# Designing a helical binder for a DUF4202 domain protein

The target is a DUF4202 domain-containing protein from Pseudomonadota, possibly only one domain of the full sequence. The binder is an 80-residue helical minibinder.

Target sequence: MNRQCFDKAKALIDAANCEDPNREISEGKDWPKELLYSRRMSEMLERYAPDADDVMKLAVSAQHIQRWKSPRSDYPMDRKGYHQWRAELNKFHADTVADLLAKAGYENTFIARIMLIPV

Starting binder sequence: SESVLEQIVRIIVEHADDAEDLIQKVRLMIVIIRKYLKGKFKKFLRELARDVKKIVKDYFPPDEVEKIKKFLKKQLEKAQ

Folding the sequences together gives this model.
């Protein structure tokens, strides 16, 4: 596994989530909301699955990538609206994460493995 | 003070847009952790379900809480 690609991918995911205009206070510090979520989910993975591979680590770090760009409230607040939202969210997530992983230097075969993990 | 699992559950609940989104987040956590937490998965799932049921009452109206409880019951039944 390429450590430099992993570190760059984590940095690109974090930078994307740092753009979050929404803020949250945690441990006395002001955080971009989606950056904090990504950090907490990565901490969860480390605690319960310390043997997880880089595919799973990146999938979890990026699972909520830039979620503010696809607000649930833009869709009808019913079951049909939820499924419409999920469809558009899945497309946005796939496009965004694949682009960041390619920029980090990952090959398409690695990127495809991450795309198989649900969001 | 809350346990580590309670803290993780609270963050997931606080970031969920509605009950269906919460269910998806919890389902993903279950799928991921099941792959790695072999013989202790049933215990983890019981504790997760307990903490989710406790915490969602503060964030969702009763009809949405019931949807979440039904989902958790199905997950616990599958693990039996």
């Amino acid at each position: 596994m390429n450590r430099q690609c992993f570190d760059k991918a984590k940095a690109l995911i974090d930078a994307a989530n740092c753009e979050d205009p929404n803020r949250e206070i945690s441990e006395g510090k002001d955080w971009p909301k989606e950056l904090l979520y990504s950090r907490r989910m990565s901490e969860m993975l480390e605690r319960y699955a310390p043997d997880a591979d880089d595919v799973m680590k990146l999938a979890v770090s990026a699972q909520h990538i830039q979620r503010w760009k696809s607000p649930r409230s833009d869709y009808p607040m019913d079951r049909k609206g939820y499924h419409q939202w999920r469809a558009e969210l899945n497309k946005f997530h796939a496009d965004t994460v694949a682009d960041l992983l390619a920029k980090a230097g990952y090959e398409n075969t690695f990127i495809a493995r991450i795309m198989l993990i649900p969001v | 003070s809350e346990s580590v699992l309670e803290q993780i559950v609270r963050i997931i609940v606080e970031h969920a847009d509605d009950a269906e989104d919460l269910i998806q987040k919890v389902r993903l956590m279950i799928v991921i952790i099941r792959k790695y937490l072999k013989g202790k998965f049933k215990k983890f799932l019981r504790e997760l379900a307990r903490d989710v049921k406790k915490i969602v009452k503060d964030y969702f109206p009763p009809d949405e809480v019931e949807k979440i409880k039904k989902f958790l019951k199905k997950q616990l039944e599958k693990a039996q």

The site poses a mixed chemical problem. Its middle is greasy, with the target's Tyr37, Met41, Met44, Tyr48 and Met56 lying within reach of the binder. Around them sits a good deal of charge: Lys33, Arg40, Arg47, Arg67 and Arg72 are basic, while Glu34, Asp51 and Asp53 are acidic. A binder has to bury oily side chains in the middle and still satisfy the charged and polar groups at the edges. The starting design does this mainly with its first two helices, which are joined by a short loop.

Nothing here was measured: the structures are models, and every verdict on binding rests on a score computed for the predicted interface. Each change was made to the best design so far, called the running best, which at the outset was the starting design.

## Trial 1: V4I

Val4 sits near the start of the binder's helix 1, where it packed against the target's Arg47. The change to isoleucine added one carbon to a side chain that stayed branched and greasy.

The predicted outcome of V4I was no real change in binding to the target, so the running best stayed as it was. Ile4 packed against Arg47 just as valine had. The extra bulk probably found nothing new to touch.

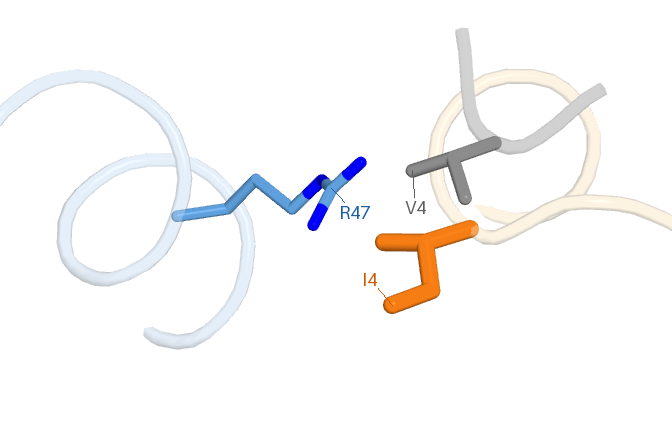
Close-up of V4I, with the old side chain in gray, the new one in orange and the target's Arg47 in blue. Here and below, any dashes link polar atoms that lie close in one sampled model; the discussion ignores those that don't recur across predictions.

## Trial 2: D18L

Asp18 lies in the loop between helices 1 and 2. It formed a salt bridge with the target's Arg72. Leucine is of similar size but carries no charge.

Seemingly, the D18L variant's predicted affinity for the target, compared with that of the running best, was far lower. The change was not kept. Leu18 made no steady contact with the target, and nearby packing was rearranged: the binder's His15 lost its contact with Lys33, and Lys25 lost its contact with Tyr37. The likely reason is that an oily side chain cannot replace an acid beside an arginine.

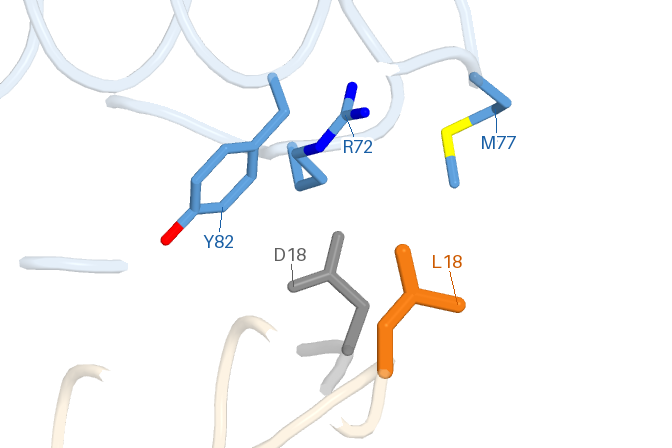
Close-up of D18L, with the target's Arg72, Met77 and Tyr82.

## Trial 3: D21I

Asp21 is near the start of helix 2. It paired with the target's Arg67 in a salt bridge and also packed against Trp85. Isoleucine exchanged the charge for branched, greasy bulk.

D21I was predicted to diminish affinity, plainly though not drastically, and the running best stood. Ile21 still packed against Trp85 and picked up Arg72, but the salt bridge was gone. The binder's Lys25 also lost its contacts with Tyr37 and His64. The lost charge pairing probably cost more than the added packing returned.

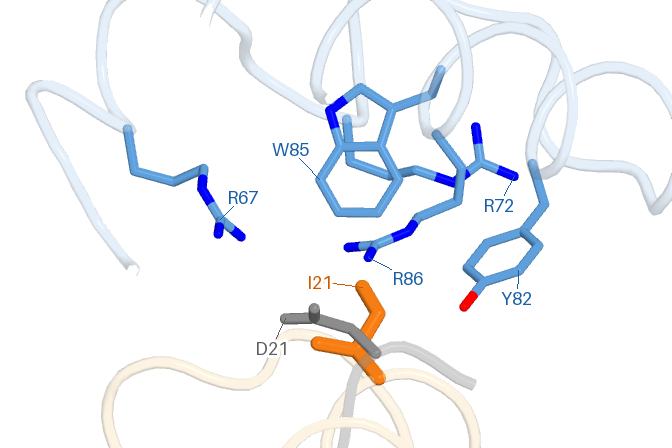
Close-up of D21I, with the target's Arg67, Arg72, Tyr82, Trp85 and Arg86.

## Trial 4: Y36R

Tyr36 is towards the far end of helix 2, where its side chain packed against the target's Ala49, Ala52 and Met56. Arginine is long and positively charged, and the acidic residues Asp51 and Asp53 are close by.

With Y36R, the binder's complex with the target was predicted to form less readily, a plain loss, and the tyrosine was retained. Arg36 did form a salt bridge with Asp51 and kept its contact with Ala49, but it no longer packed against Ala52 or Met56. Elsewhere, the binder's Leu5 lost Tyr48. The new charge pair seemingly did not make up for the lost packing.

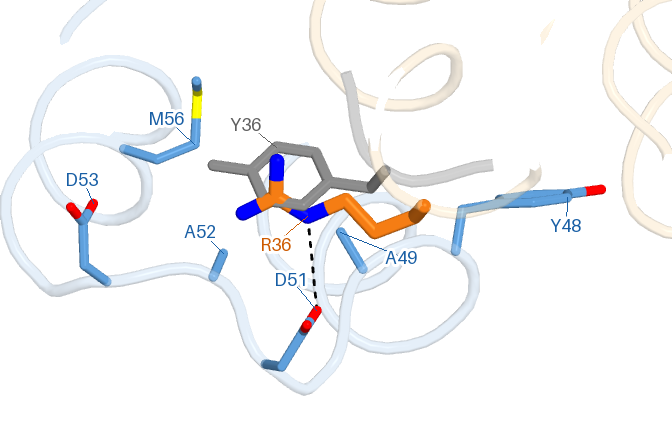
Close-up of Y36R, with the target's Tyr48, Ala49, Asp51, Ala52, Asp53 and Met56.

## Trial 5: E20D

Glu20 opens helix 2. It formed a salt bridge with the target's Arg79 and packed against Tyr82. Aspartate keeps the negative charge on a side chain one carbon shorter.

As for E20D, this binder was predicted to hold the target more tightly, a plain gain, and the variant became the running best. Asp20 still packed against Tyr82, but the salt bridge with Arg79 was no longer seen. The contacts therefore do not explain the improvement; if anything, they point the other way.

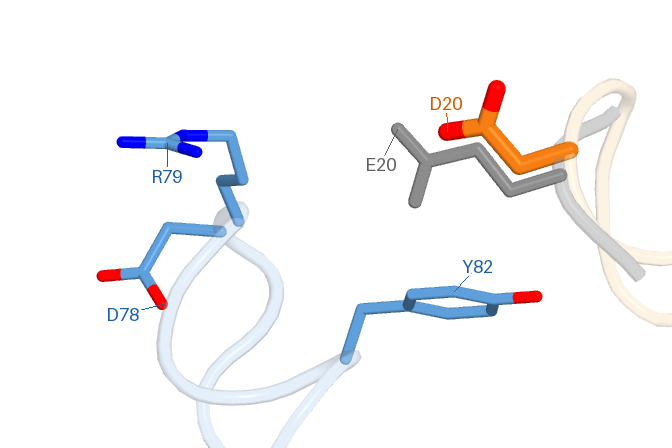
Close-up of E20D, with the target's Asp78, Arg79 and Tyr82.

## Trial 6: E14F

Glu14, on helix 1, sat near the target's Glu24, an unfavorable pairing of like charges. Phenylalanine removed that charge and put a large aromatic ring in its place.

The predicted outcome of E14F was a plain loss of binding to the target, and the change was dropped. Phe14 packed against Glu24 and Lys33, and the binder's Asp21 gained a salt bridge with Arg67, while Ile11 lost its contact with Leu36. Relieving the repulsion was evidently not enough. One possible reason is that a greasy ring gains little from two charged neighbors.

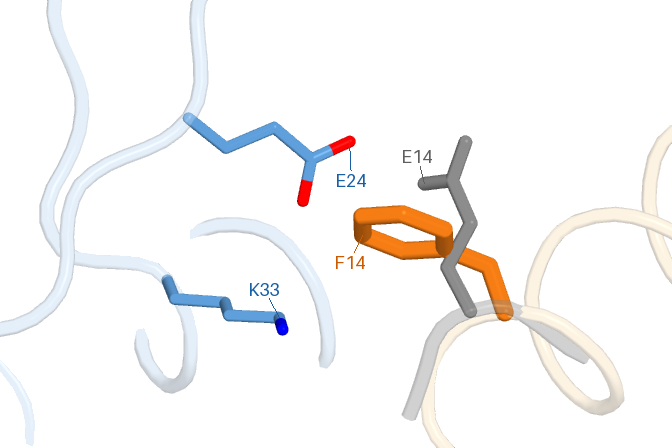
Close-up of E14F, with the target's Glu24 and Lys33.

## Trial 7: Q24L

Gln24 is on helix 2, and its side chain hydrogen-bonded to the backbone of the target's Val119. Leucine is similar in size but cannot make that bond.

Seemingly, the Q24L variant's predicted affinity for the target, compared with that of the running best, was about the same, so glutamine remained. The hydrogen bond disappeared, and Leu24 made only light contact with Tyr82 and Arg86. The lost bond was probably worth little to the prediction, or the new contacts offset it.

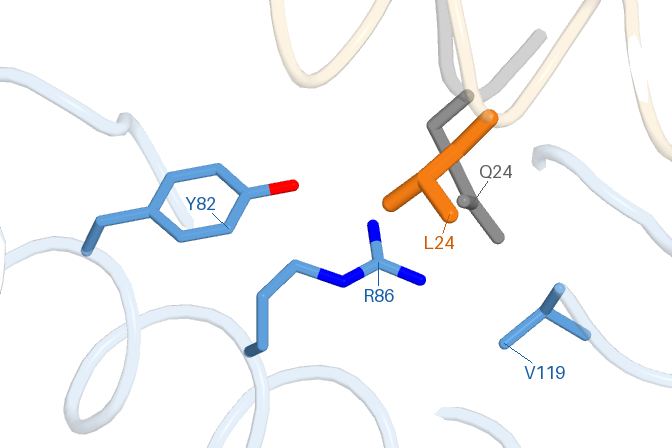
Close-up of Q24L, with the target's Tyr82, Arg86 and Val119.

## Trial 8: Y36F

This trial returned to Tyr36 on helix 2, which still packed against the target's Ala49, Ala52 and Met56. Phenylalanine keeps the aromatic ring and removes only the hydroxyl group.

Y36F was predicted to diminish affinity greatly, and it was not carried forward. Phe36 touched the same three residues as tyrosine had. The only other recorded difference was that the binder's Leu28 lost its contact with Val119. Since the ring's packing survived, the missing hydroxyl is the natural suspect, although the contacts show no bond that it had been making.

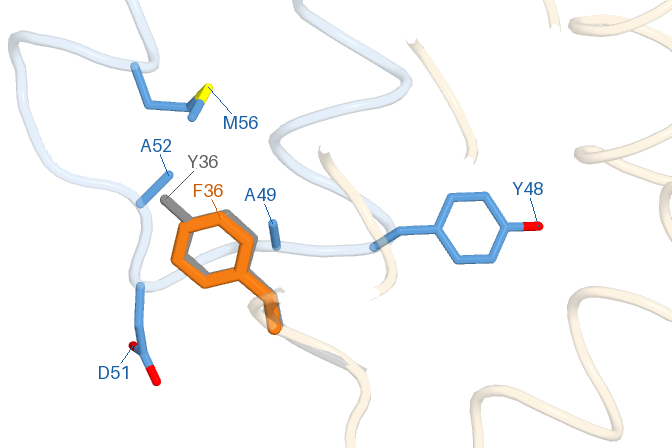
Close-up of Y36F, with the target's Tyr48, Ala49, Asp51, Ala52 and Met56.

## Trial 9: Y36E

The same tyrosine, with the same three contacts, was next exchanged for glutamate. This replaced the ring with a shorter, negatively charged side chain.

With Y36E, the complex was predicted to form much less readily, and Tyr36 stayed. Glu36 still packed against Ala49, Ala52 and Met56, and the binder's Ile32 gained Val60. The contact list alone does not account for so large a drop. A negative charge near the target's Asp51 and Asp53 is a plausible cause.

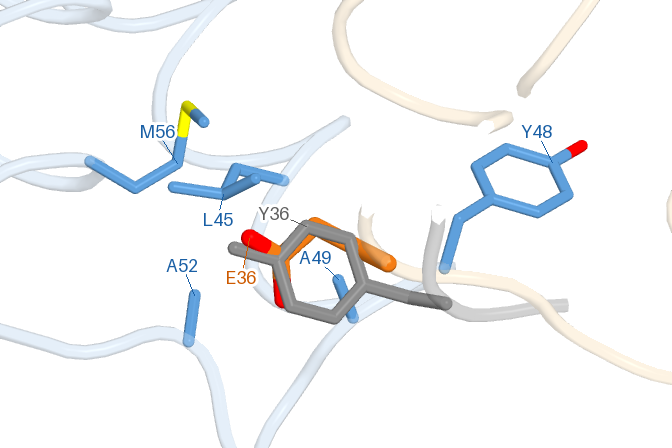
Close-up of Y36E, with the target's Leu45, Tyr48, Ala49, Ala52 and Met56.

## Trial 10: I8M

Ile8 is on the greasy face of helix 1 and packed against the target's Met44. Methionine is also oily but longer and more flexible.

As for I8M, the binder was predicted to bind the target just like the running best, which was left unchanged. Met8 kept Met44 and added Tyr48, and the binder's Val4 and Gln7 also reached Met44. Against that, Ile11 lost Leu36 and His15 lost its packing on Lys33. The gains and losses may simply have balanced.

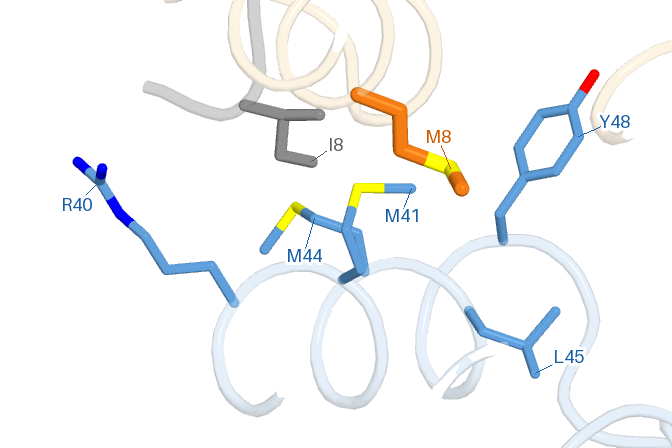
Close-up of I8M, with the target's Arg40, Met41, Met44, Leu45 and Tyr48.

## Trial 11: L28F

Leu28, midway along helix 2, packed against Pro118 and Val119 near the target's C-terminal end. Phenylalanine offered a larger, flat, equally greasy side chain.

The predicted outcome of L28F was no real change in binding to the target, and leucine was kept. Phe28 held on to Pro118, gave up Val119, and reached Met41, Val60 and Gln63. More contacts did not bring a better prediction, perhaps because leucine already met this spot's need for a hydrophobic group.

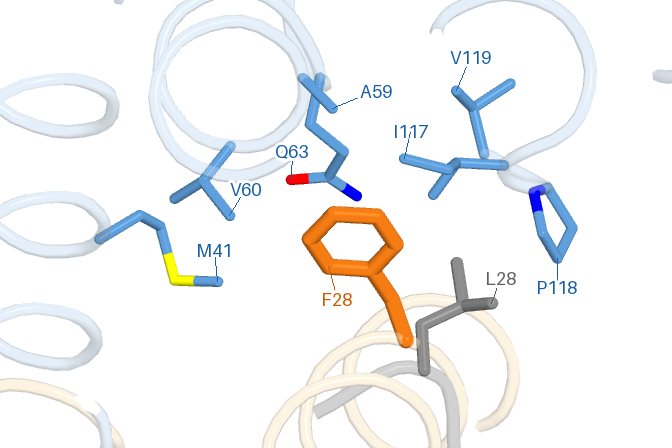
Close-up of L28F, with the target's Met41, Ala59, Val60, Gln63, Ile117, Pro118 and Val119.

## Trial 12: D18E

This trial went back to loop residue Asp18, which in the running best made only slight contact with the target's Arg72. Glutamate has the same charge and one more carbon.

Seemingly, the D18E variant's predicted affinity for the target, compared with that of the running best, was far lower, and aspartate stayed. The model did not place Glu18 reliably, so its contacts cannot be read. The charge was unchanged, so the added length is the likelier problem, but this remains a guess.

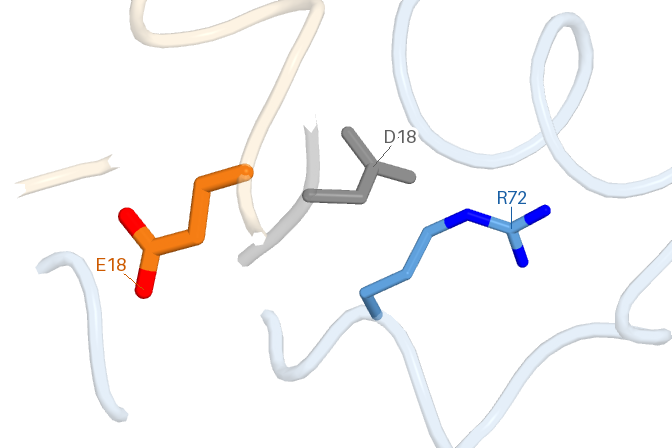
Close-up of D18E, with the target's Arg72.

## Trial 13: I12L

Ile12, on helix 1, packed against the target's Met41. Leucine has the same number of carbons, branched at a different point.

I12L was predicted to leave affinity intact, and the running best did not change. Leu12 kept Met41 and also touched Tyr37. The two side chains are equally greasy and equal in size, which probably explains why the swap mattered so little.

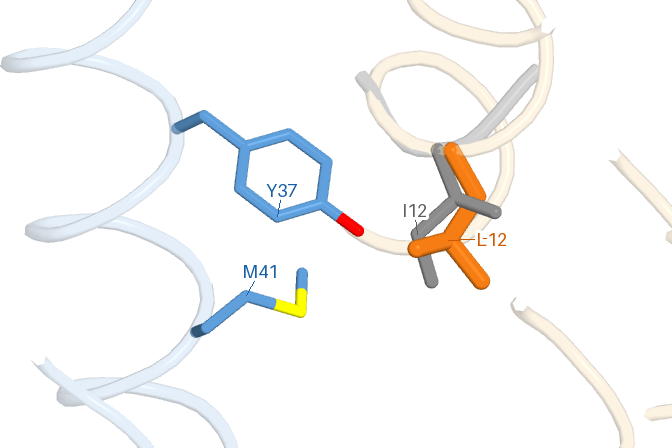
Close-up of I12L, with the target's Tyr37 and Met41.

## Trial 14: H15I

His15 is near the end of helix 1. Its side chain hydrogen-bonded to the backbone of the target's Lys33 and packed against Lys33, Tyr37 and His64. Isoleucine can pack but cannot hydrogen-bond.

With H15I, the complex was predicted to form much less readily, so histidine remained. Ile15 still packed against Tyr37 and His64, but both the hydrogen bond and the contact with Lys33 were lost. New contacts made by the binder's Ile8, Asp17 and Met29 did not compensate. The loss of a polar side chain is the probable cause.

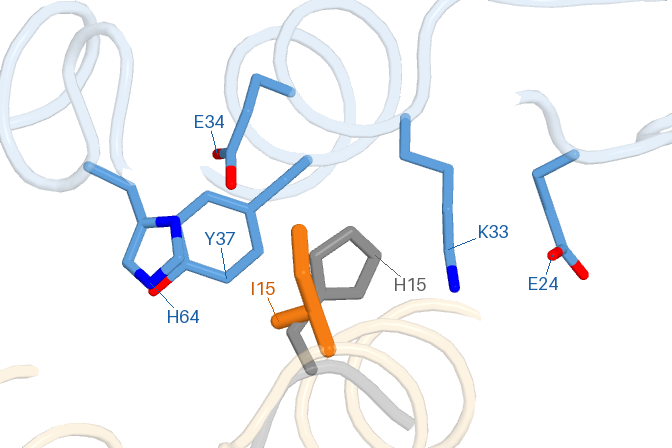
Close-up of H15I, with the target's Glu24, Lys33, Glu34, Tyr37 and His64.

## Trial 15: K25N

Lys25, on helix 2, packed against the target's Tyr37 and His64 and hydrogen-bonded to His64. It also sat close to Arg67, which has the same charge. Asparagine is neutral, polar and much shorter.

As for K25N, the binder was predicted to bind the target far more loosely, and lysine was kept. Asn25 hydrogen-bonded to Gln63 but lost Tyr37 and His64, even as the binder's Asp21 gained a salt bridge with Arg67. Removing the like charge did not help by itself, probably because the short side chain gave up the packing.

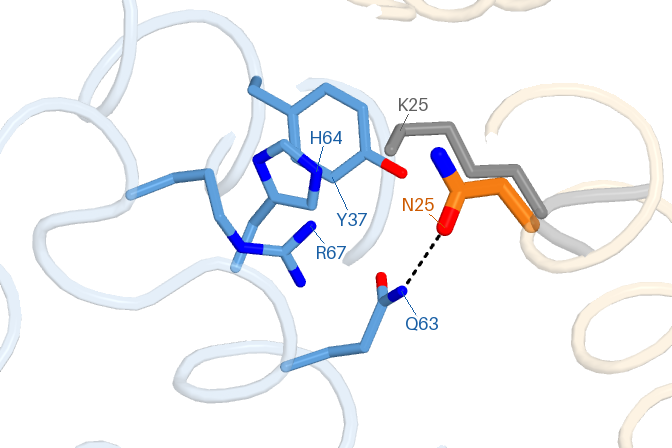
Close-up of K25N, with the target's Tyr37, Gln63, His64 and Arg67.

## Trial 16: K25M

The same lysine, with the same contacts, was then changed to methionine, which is also neutral but long and greasy.

The predicted outcome of K25M was a plain gain in binding to the target, and this variant became the new running best. Met25 kept the packing against Tyr37 and His64, without the hydrogen bond or the like charge near Arg67. The binder's pose also shifted, bringing Val4 and Ile8 onto Tyr48. The likely reason is that methionine kept the length needed for packing while removing an unfavorable charge, though the shift may have contributed.

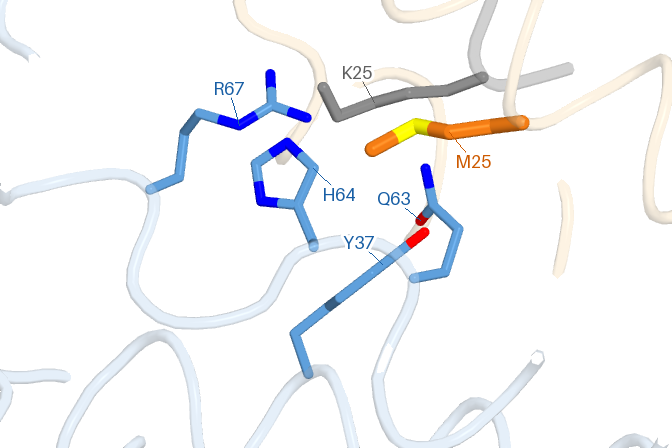
Close-up of K25M, with the target's Tyr37, Gln63, His64 and Arg67.

## Trial 17: L37K

Leu37 is in the loop after helix 2, where it packed against the target's Tyr48. Lysine is longer and ends in a charged group that can hydrogen-bond.

Seemingly, the L37K variant's predicted affinity for the target, compared with that of the running best, was plainly higher, and the change was adopted. Lys37 still packed against Tyr48, and its side chain added a hydrogen bond to that residue's backbone. The binder's Ile8 gained Met41 and Ile11 gained Met44, while Asp17 lost a salt bridge with Arg67. The added hydrogen bond, with packing retained, probably helped.

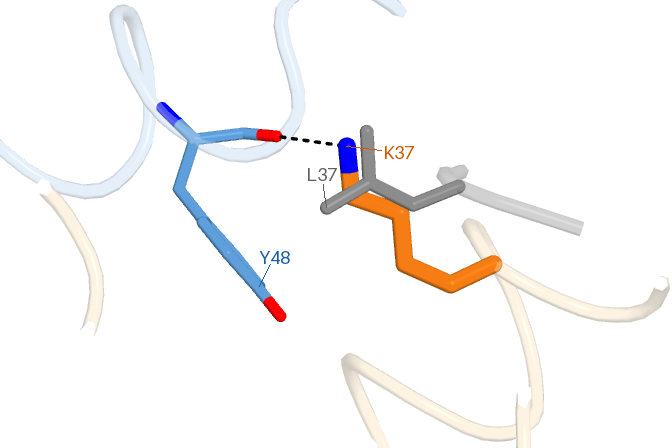
Close-up of L37K, with the target's Tyr48.

## The final design

The overall best design was the one from this last trial. It carries E20D, K25M and L37K, and its binding was predicted to be far better than that of the starting design.

Final binder sequence: SESVLEQIVRIIVEHADDADDLIQMVRLMIVIIRKYKKGKFKKFLRELARDVKKIVKDYFPPDEVEKIKKFLKKQLEKAQ

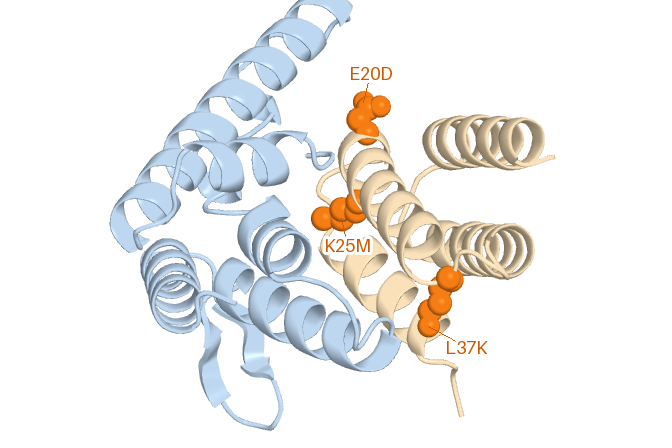
The whole final complex, with the target in pale blue, the binder in pale orange, and the side chains that differ from the start as orange spheres.

## What this target wants from a binder

The predictions favor a greasy stripe along helix 1. In the final model, Val4, Ile8, Ile11 and Ile12 cover the target's Tyr37, Met41, Met44 and Tyr48. Positions 4, 8 and 12 each tolerated another hydrophobic side chain of similar size, as did position 28 on helix 2, so shape there seems flexible as long as the side chain stays oily. Polar replacements were not tried at these positions.

Where the two helices meet, the predictions favor specific polar groups. Position 18 wants aspartate: both an uncharged side chain and a longer acid were predicted to be much worse. Position 21 appears to want an acid facing Arg67, and position 15 a histidine, which in the final model hydrogen-bonds to Glu34 and His64. Aspartate was favored over glutamate at position 20, for reasons the contacts leave open.

Position 25 calls for a side chain that is long, uncharged and able to pack against Tyr37 and His64. Methionine fits that description; asparagine is neutral but too short. Position 36 wants tyrosine in full. Arginine, phenylalanine and glutamate were all predicted to be worse, so neither ring packing nor charge is enough alone. In the final model Tyr36 also hydrogen-bonds to Asp53, which supports a role for its hydroxyl. At position 37, lysine can pack against Tyr48 and hydrogen-bond to its backbone.

The predictions advise against greasy replacements at positions 15, 18 and 21, and against a bulky aromatic at position 14. They also caution against counting contacts: several variants gained or kept them without any predicted benefit.